Designing a small binder against a DUF4440 protein

A lone phenylalanine sits on a strand of the target site, sharing the surface with glycine-bearing loop residues and a scattering of charged side chains. The target is a bacterial DUF4440 domain-containing protein, or possibly one domain of it, and the binder is a helical miniprotein of 92 residues.

Target sequence: MKHTEGAEQAILAAAEQLVTAFSHHDREAYFAAFSADATFIFHNLDRRLTNRAEYEAEWALWETRDGFRVHACRSSDRNLQIAGGVGIFTHSVETQAEFGGEVSTSRERETIVFEKATDGRWLAIHEHLSRAE

Starting binder: NALVDRLAREARSEAFRKLVKLLRRALARGASAEDERRFYAFMRYFMTEREAEEILRLVRIARDGGARAGRAAMERVYELLSEVDRRTAADD

The predicted pose of the binder on its target:
């Protein structure tokens, strides 16, 4: 259907912009991709983050305490399921990141749920990152 | 250190081998606060804050404690890091 096609393209574009911002370690652009009330599950945190500001605080701590820096991120195996006004985007990511002065490559599977905001933009409202390989 | 050498030989990923290199630095006599921060930071790639804090505490005991306590702490570090390596290596 035309609306589904347009929504699909818009959500995939939002996902691409999110990944690109992350790949460049562009904190401002990356966090702008998320709703303020977005929630997050990361394998290296022992609690669910309940809003974007909490993730921003973790990111800042990773940068200052842990030397965190993203050097590259490649997205593959991208899939989108549109249901009930949300887009469930899944993909595999290969991320080259630095922690503790050491650069390494990781592979994760990621689910990002997008919802159309009142201003018409598709924003991420949930991210679940799990370890792969 | 035989246990550290074993961790390196058994490592299931390049990232974990890098973690073992940082562990060796953190265990060395004269290890700096920066050596510890780097080790802690890279552990956070693999595990939770609670797990990383426990391992760092044990590393300090292994480095600075008496011989018996230090050996026991190092054995525990080996056990914990081996488990982390196994669970983070690949999907089942």
């Amino acid at each position: 259907m035309k609306h589904t096609e347009g929504a699909e393209q818009a959500i995939l574009a939002a996902a691409e912009q999110l990944v690109t911002a992350f790949s460049h370690h562009d904190r401002e652009a990356y966090f702008a991709a998320f709703s303020a009330d977005a929630t997050f599950i990361f394998h290296n945190l022992d609690r669910r983050l309940t809003n974007r500001a909490e993730y921003e605080a973790e990111w800042a701590l990773w940068e200052t305490r842990d030397g965190f820096r993203v050097h590259a991120c490649r997205s593959s195996d991208r899939n989108l399921q549109i249901a009930g006004g949300v887009g469930i985007f899944t993909h595999s990511v290969e991320t080259q990141a630095e922690f503790g002065g050491e650069v390494s490559t990781s592979r994760e599977r990621e689910t990002i749920v997008f919802e159309k905001a009142t201003d018409g933009r598709w924003l991420a409202i949930h991210e679940h990152l799990s370890r792969a390989e | 250190n035989a246990l550290v050498d074993r961790l390196a030989r058994e490592a299931r990923s390049e990232a974990f081998r890098k973690l073992v290199k940082l562990l060796r630095r953190a265990l060395a006599r004269g290890a700096s606060a920066e050596d510890e921060r780097r080790f802690y930071a890279f552990m956070r790639y693999f595990m939770t804050e609670r797990e990383a804090e426990e391992i760092l505490r044990l590393v300090r005991i292994a480095r600075d404690g008496g011989a018996r306590a230090g050996r026991a702490a190092m054995e525990r570090v080996y056990e914990l890091l081996s488990e982390v390596d196994r669970r983070t290596a690949a999907d089942d």

Every structure and outcome here is a computed prediction, untested at the bench. Each step alters the running best and is compared with it.

Step 1. Do A41Y, F42H and D91E together reduce the binder's predicted affinity? Result: yes, it seems to decrease. The changes put a large ring at 41 and a more polar one at 42, both in the binder's third helix, and lengthen an acid in its tail. Neither this variant nor the start settles reliably on the target, so contacts cannot explain the difference. The start remains the running best.

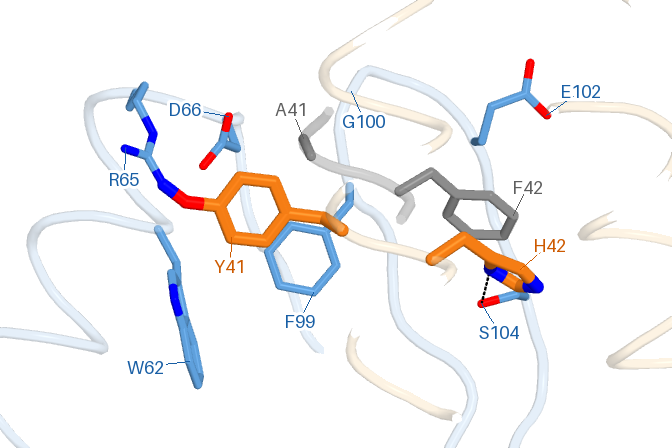
A41Y and F42H near target W62, D66, F99 and E102, with old side chains gray, new ones orange and target residues blue. Dashes in these pictures mark polar contacts in a single prediction; the description keeps to bonds found in a majority of the models.

Step 2. Could you tell me whether A41G improves predicted affinity? Result: yes, it improves greatly. With one methyl group gone, the binder takes up a definite position, and G41 lies lightly against target D66, F99 and G100. The likely reason is that helix 3 comes too close to the target here to leave room for a side chain. A41G is carried forward.

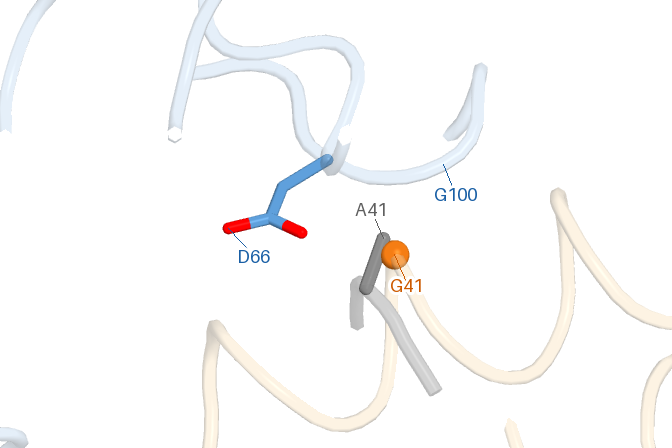
A41G beside target D66 and G100.

Step 3. Is Y40W expected to enhance or reduce affinity? Result: it is expected to reduce it. Binder Y40, on helix 3, rests against target R65. Tryptophan keeps that contact and adds a hydrogen bond to target D66, so the contacts alone do not explain the loss. Perhaps the larger ring fits less comfortably. Y40 stays.

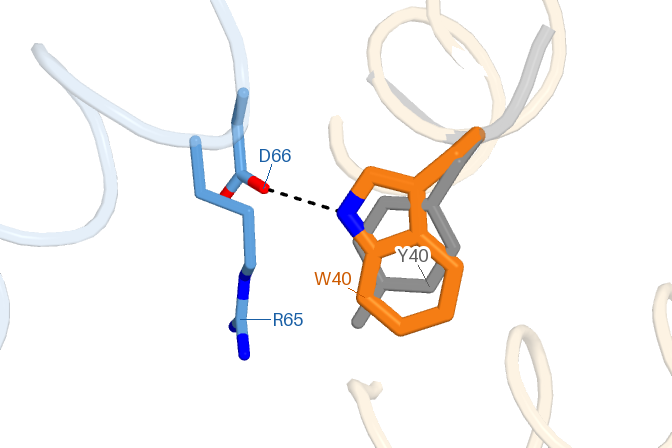
Y40W with target R65 and D66.

Step 4. Does the A89S variant gain or lose predicted affinity? Result: neither; it is about the same. This position in the binder's tail makes no lasting contact as alanine or serine, leaving the new hydroxyl without a steady target partner. Elsewhere, binder T48 loses its contact with target N44 at no evident cost. The change is not kept.

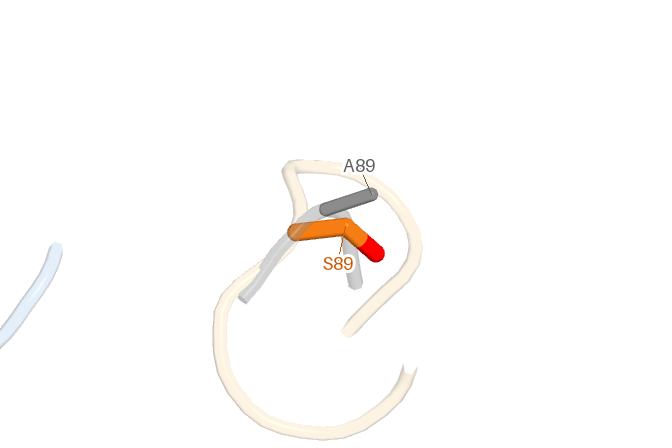
A89S, with no target residue near enough to draw.

Step 5. Does Y40F reduce predicted affinity? Result: no, it seems steady. Phenylalanine lies against target R65 just as tyrosine does. Aromatic rings pair well with arginine's flat, charged end, and the hydroxyl appears dispensable in this design. The running best keeps its tyrosine.

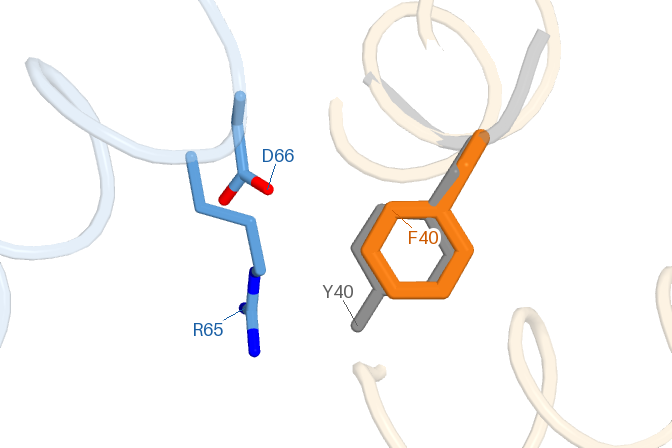
Y40F with target R65 and D66.

Step 6. Do R38H, G41H and Y45F together improve predicted affinity? Result: no, it drops sharply. In the running best, binder R38 forms a salt bridge with target E102, while binder Y45 lies against target F99, S104 and S106 and hydrogen-bonds to the T105 backbone. After these three changes to helix 3, the binder has no dependable placement. Crowding at 41 is a plausible cause, but it cannot be separated from losing the arginine and the hydroxyl. All three are dropped.

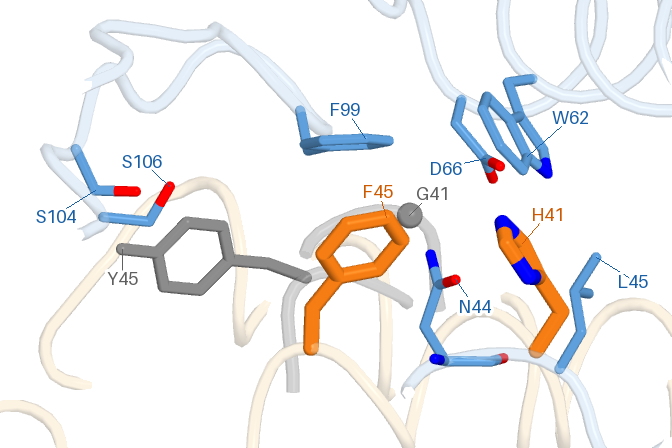
Y45F and G41H among target residues including D66, F99, S104 and S106.

Step 7. Is M47A expected to enhance or reduce affinity? Result: it is expected to reduce it greatly. Binder M47, in the loop after helix 3, only grazes target N44, and alanine does the same. The contacts offer no explanation, though the long, hydrophobic methionine may support the binder's own structure. M47 stays.

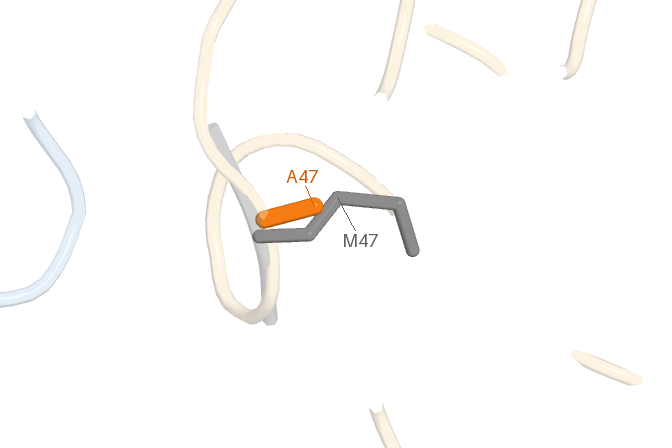
M47A, with no target residue within drawing range.

Step 8. Does the D91A variant gain or lose predicted affinity? Result: neither; it is essentially unchanged. Both residues lean on target R131 from the binder's tail, and the alanine version adds a backbone-to-backbone hydrogen bond with target E133. That bond brings no net benefit, and D91 remains.

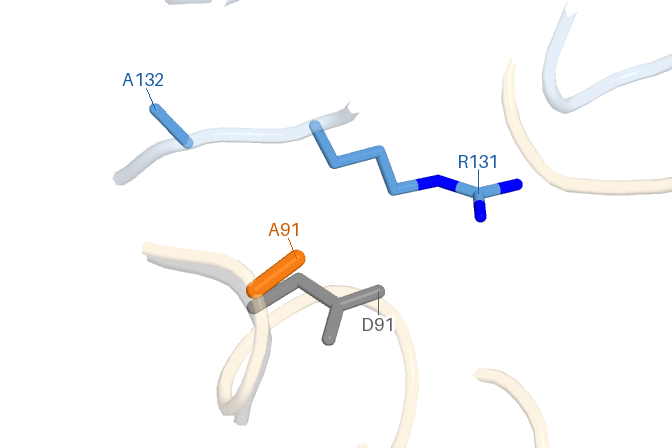
D91A near target R131 and A132.

Step 9. Does G41M reduce predicted affinity? Result: yes, it seems to fall steeply. A long side chain now occupies the position where glycine skims target D66, F99 and G100, and the binder no longer docks convincingly. Because this change comes alone, it strengthens the inference that there is no spare room here. G41 stays.

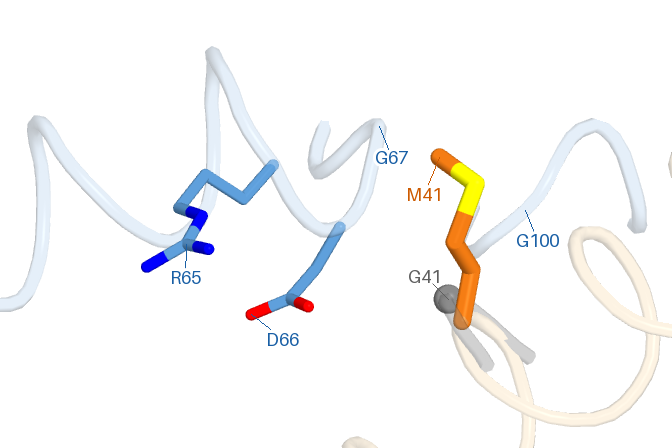
G41M with target R65, D66, G67 and G100.

Step 10. Can you tell me whether L22P improves predicted affinity? Result: no, it drops a long way. Binder L22, in helix 2, only brushes target E102, yet the proline variant has no clear binding position. Proline lacks the backbone hydrogen that helps hold a helix together, so damage to the fold is a likelier cause than the loss of so light a contact. L22 stays.

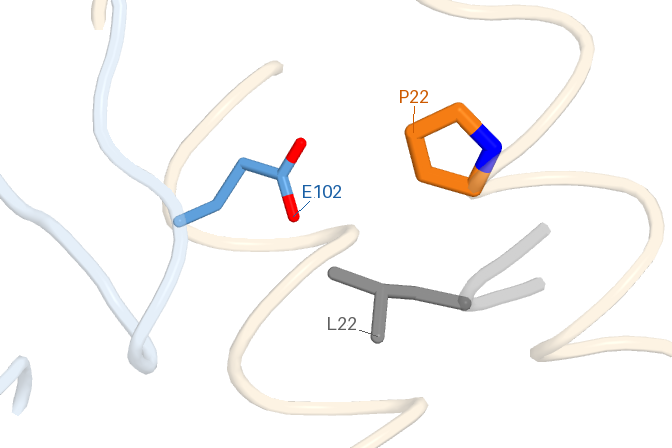
L22P near target E102.

Step 11. Is R44W expected to enhance or reduce affinity? Result: a large reduction is expected. From helix 3, binder R44 makes two hydrogen bonds with target N44, one through its own backbone and one to the target's. It also presses against target F99 and D66 and forms a salt bridge with the latter, despite the nearby positive charge of target R65. Tryptophan has neither arginine's charge nor its flexible reach, which may be why the variant finds no reliable fit. R44 stays.

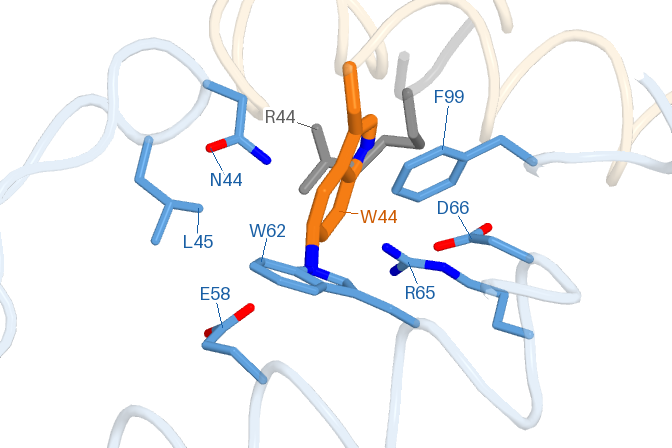
R44W among target residues including N44, W62, R65, D66 and F99.

Step 12. Does the D92E variant gain or lose predicted affinity? Result: neither; it holds about level. The binder's last residue makes only glancing contact with target A132 and E133 in either form. Lengthening an acid at the end of the chain probably alters little, and the change is not kept.

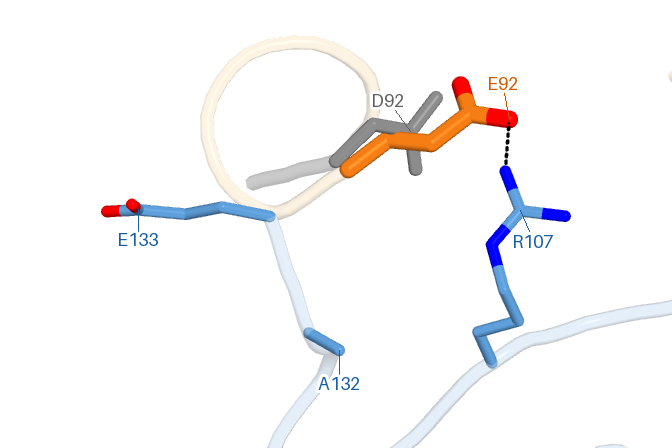
D92E with target R107, A132 and E133.

Step 13. Does F46E reduce predicted affinity? Result: yes, it seems to decrease greatly. Binder F46, at the end of helix 3, just reaches target R131. Glutamate might look like a natural partner for that arginine, but the binder loses its defined placement. The position may need a hydrophobic side chain to sit properly against the rest of the binder. The change is discarded.

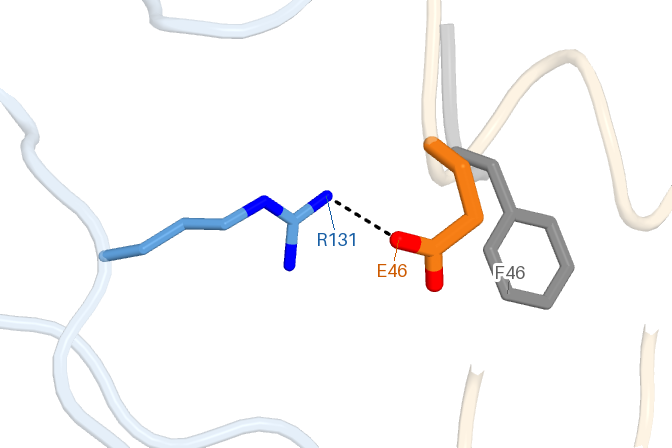
F46E beside target R131.

Step 14. Would you say F46L improves predicted affinity? Result: yes, it improves. The faint contact with target R131 becomes a hydrogen bond from the backbone of binder L46, and binder Y40 gains a hydrogen bond to target R65. A backbone bond does not require leucine, so the benefit may be indirect, with a smaller but still hydrophobic side chain letting the helix settle better. F46L joins A41G in the running best.

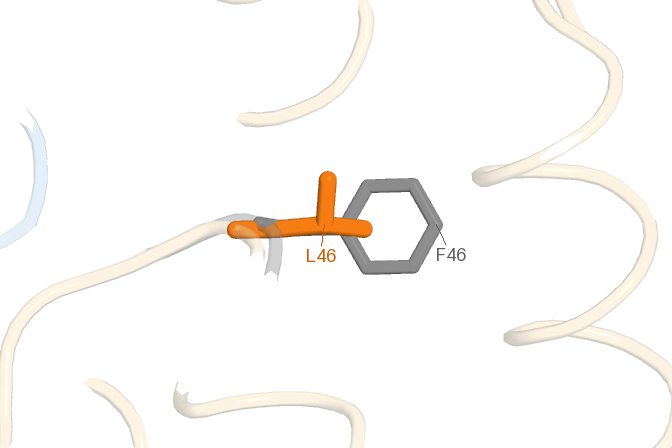
F46L, with no target residue close enough to show.

Step 15. Is R38M expected to enhance or reduce affinity? Result: it is expected to reduce it. In the current running best, binder R38 rests on target G100, and methionine does too. Farther along helix 3, however, Y40 loses its hydrogen bond to target R65, and R44 loses contact with target F99. Arginine may help position the helix, its charge suiting a patch that includes target E102. R38 stays.

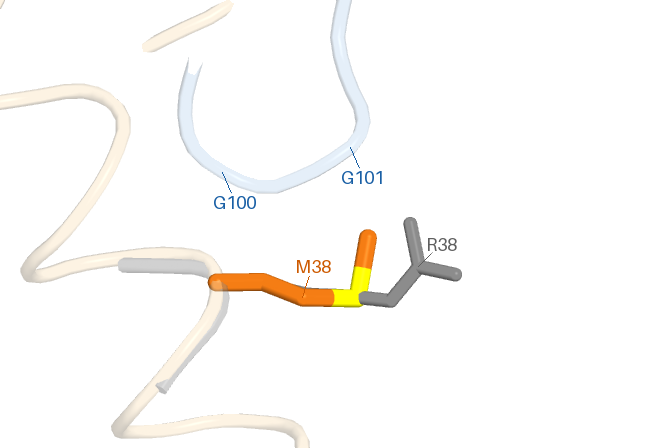
R38M next to target G100 and G101.

Step 16. Does the variant with K21R, D85N and A90P gain or lose predicted affinity? Result: it gains. In helix 2, binder R21 now grazes target E102, where lysine had no steady contact. Position 85, in helix 5, still has no lasting target partner, and tail position 90 still brushes target E133. Elsewhere, binder K18 gains a hydrogen bond to target S104, and binder L22 leaves target E102. Binder D91 trades its contact and salt bridge with target R131 for contact with E133. Proline may stiffen the tail, but no single change can be credited. All three are carried forward.

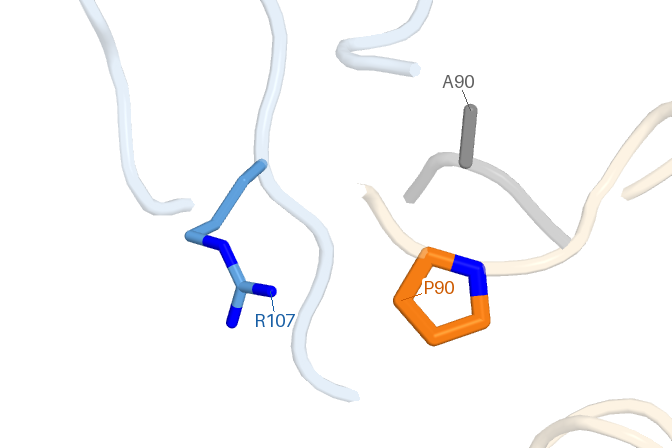
A90P near target R107, with the old binder laid onto the new pose.

Step 17. Does R44Y reduce predicted affinity? Result: yes, it seems to drop sharply. Binder R44 still makes both hydrogen bonds with target N44 and lies against target D66. With tyrosine, no trustworthy arrangement of the complex emerges. Two aromatic replacements have now fared alike, suggesting that this spot favors a slender, positively charged hydrogen-bond donor. R44 stays.

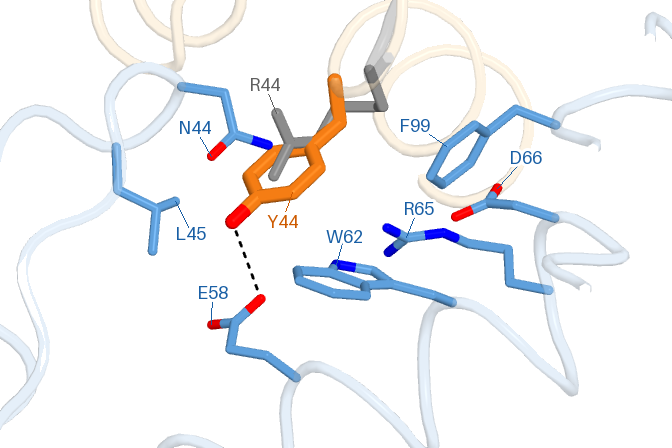
R44Y among target residues including N44, W62, R65, D66 and F99.

Step 18. Do R21K, A28P and L46F together improve predicted affinity? Result: no, it drops greatly. Binder position 21 loses its light touch on target E102, while loop position 28 has no steady target contact either way. Binder K18 loses its hydrogen bond to target S104, and binder L22 returns to E102. F46 keeps the backbone hydrogen bond to target R131, so that bond is not unique to leucine. Either reversal or the new proline could be responsible, and none is kept.

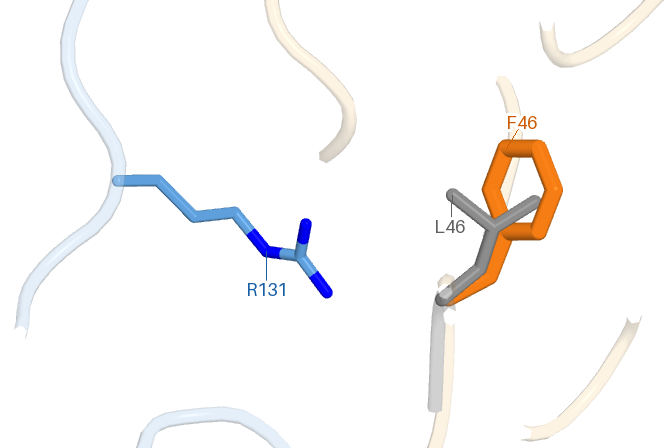
L46F beside target R131.

The best design overall comes from step 16. It carries K21R, A41G, F46L, D85N and A90P, and is predicted to bind far better than the start, with a confidently modelled interface.

Final binder: NALVDRLAREARSEAFRKLVRLLRRALARGASAEDERRFYGFMRYLMTEREAEEILRLVRIARDGGARAGRAAMERVYELLSEVNRRTAPDD

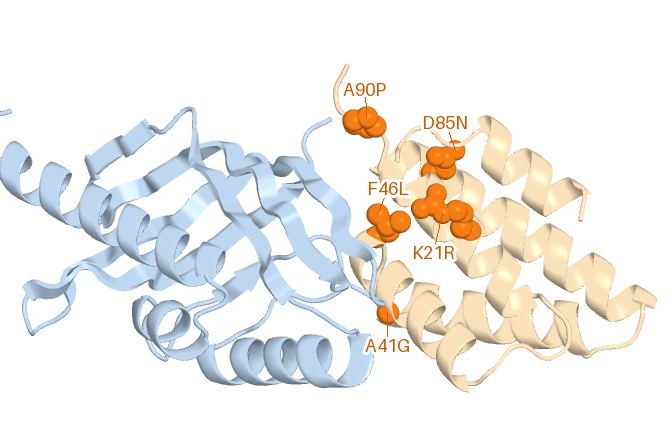
The final complex, with the target pale blue, the binder pale orange and side chains that differ from the start as orange spheres.

What does this target want from a binder? The predictions favor a helix that comes very close to target D66, F99 and G100, with glycine at binder position 41. They favor arginine at 44, reaching target N44 and D66, and arginine over methionine at 38, against target G100. Position 40 does best with a single aromatic ring on target R65, and leucine is the best residue tried at 46. Binder F42 and Y45 cover target F99 in the model, though neither is changed on its own.

Around that core, binder K18 hydrogen-bonds to the target strand at V103 and S104. Binder E49 and R50 form salt bridges with target R65 and D46, respectively, and binder T48 rests on target L45 and D46. Near the chain's end, binder T88 and D91 meet target R131 and E133, although the single changes tried at 89, 91 and 92 make little difference.

The predictions argue against a side chain at 41, aromatics at 44, tryptophan at 40, glutamate at 46, proline at 22 and trimming M47 to alanine. Those last three changes replace residues that hardly contact the target, so a light contact is no guarantee that a position is free to change.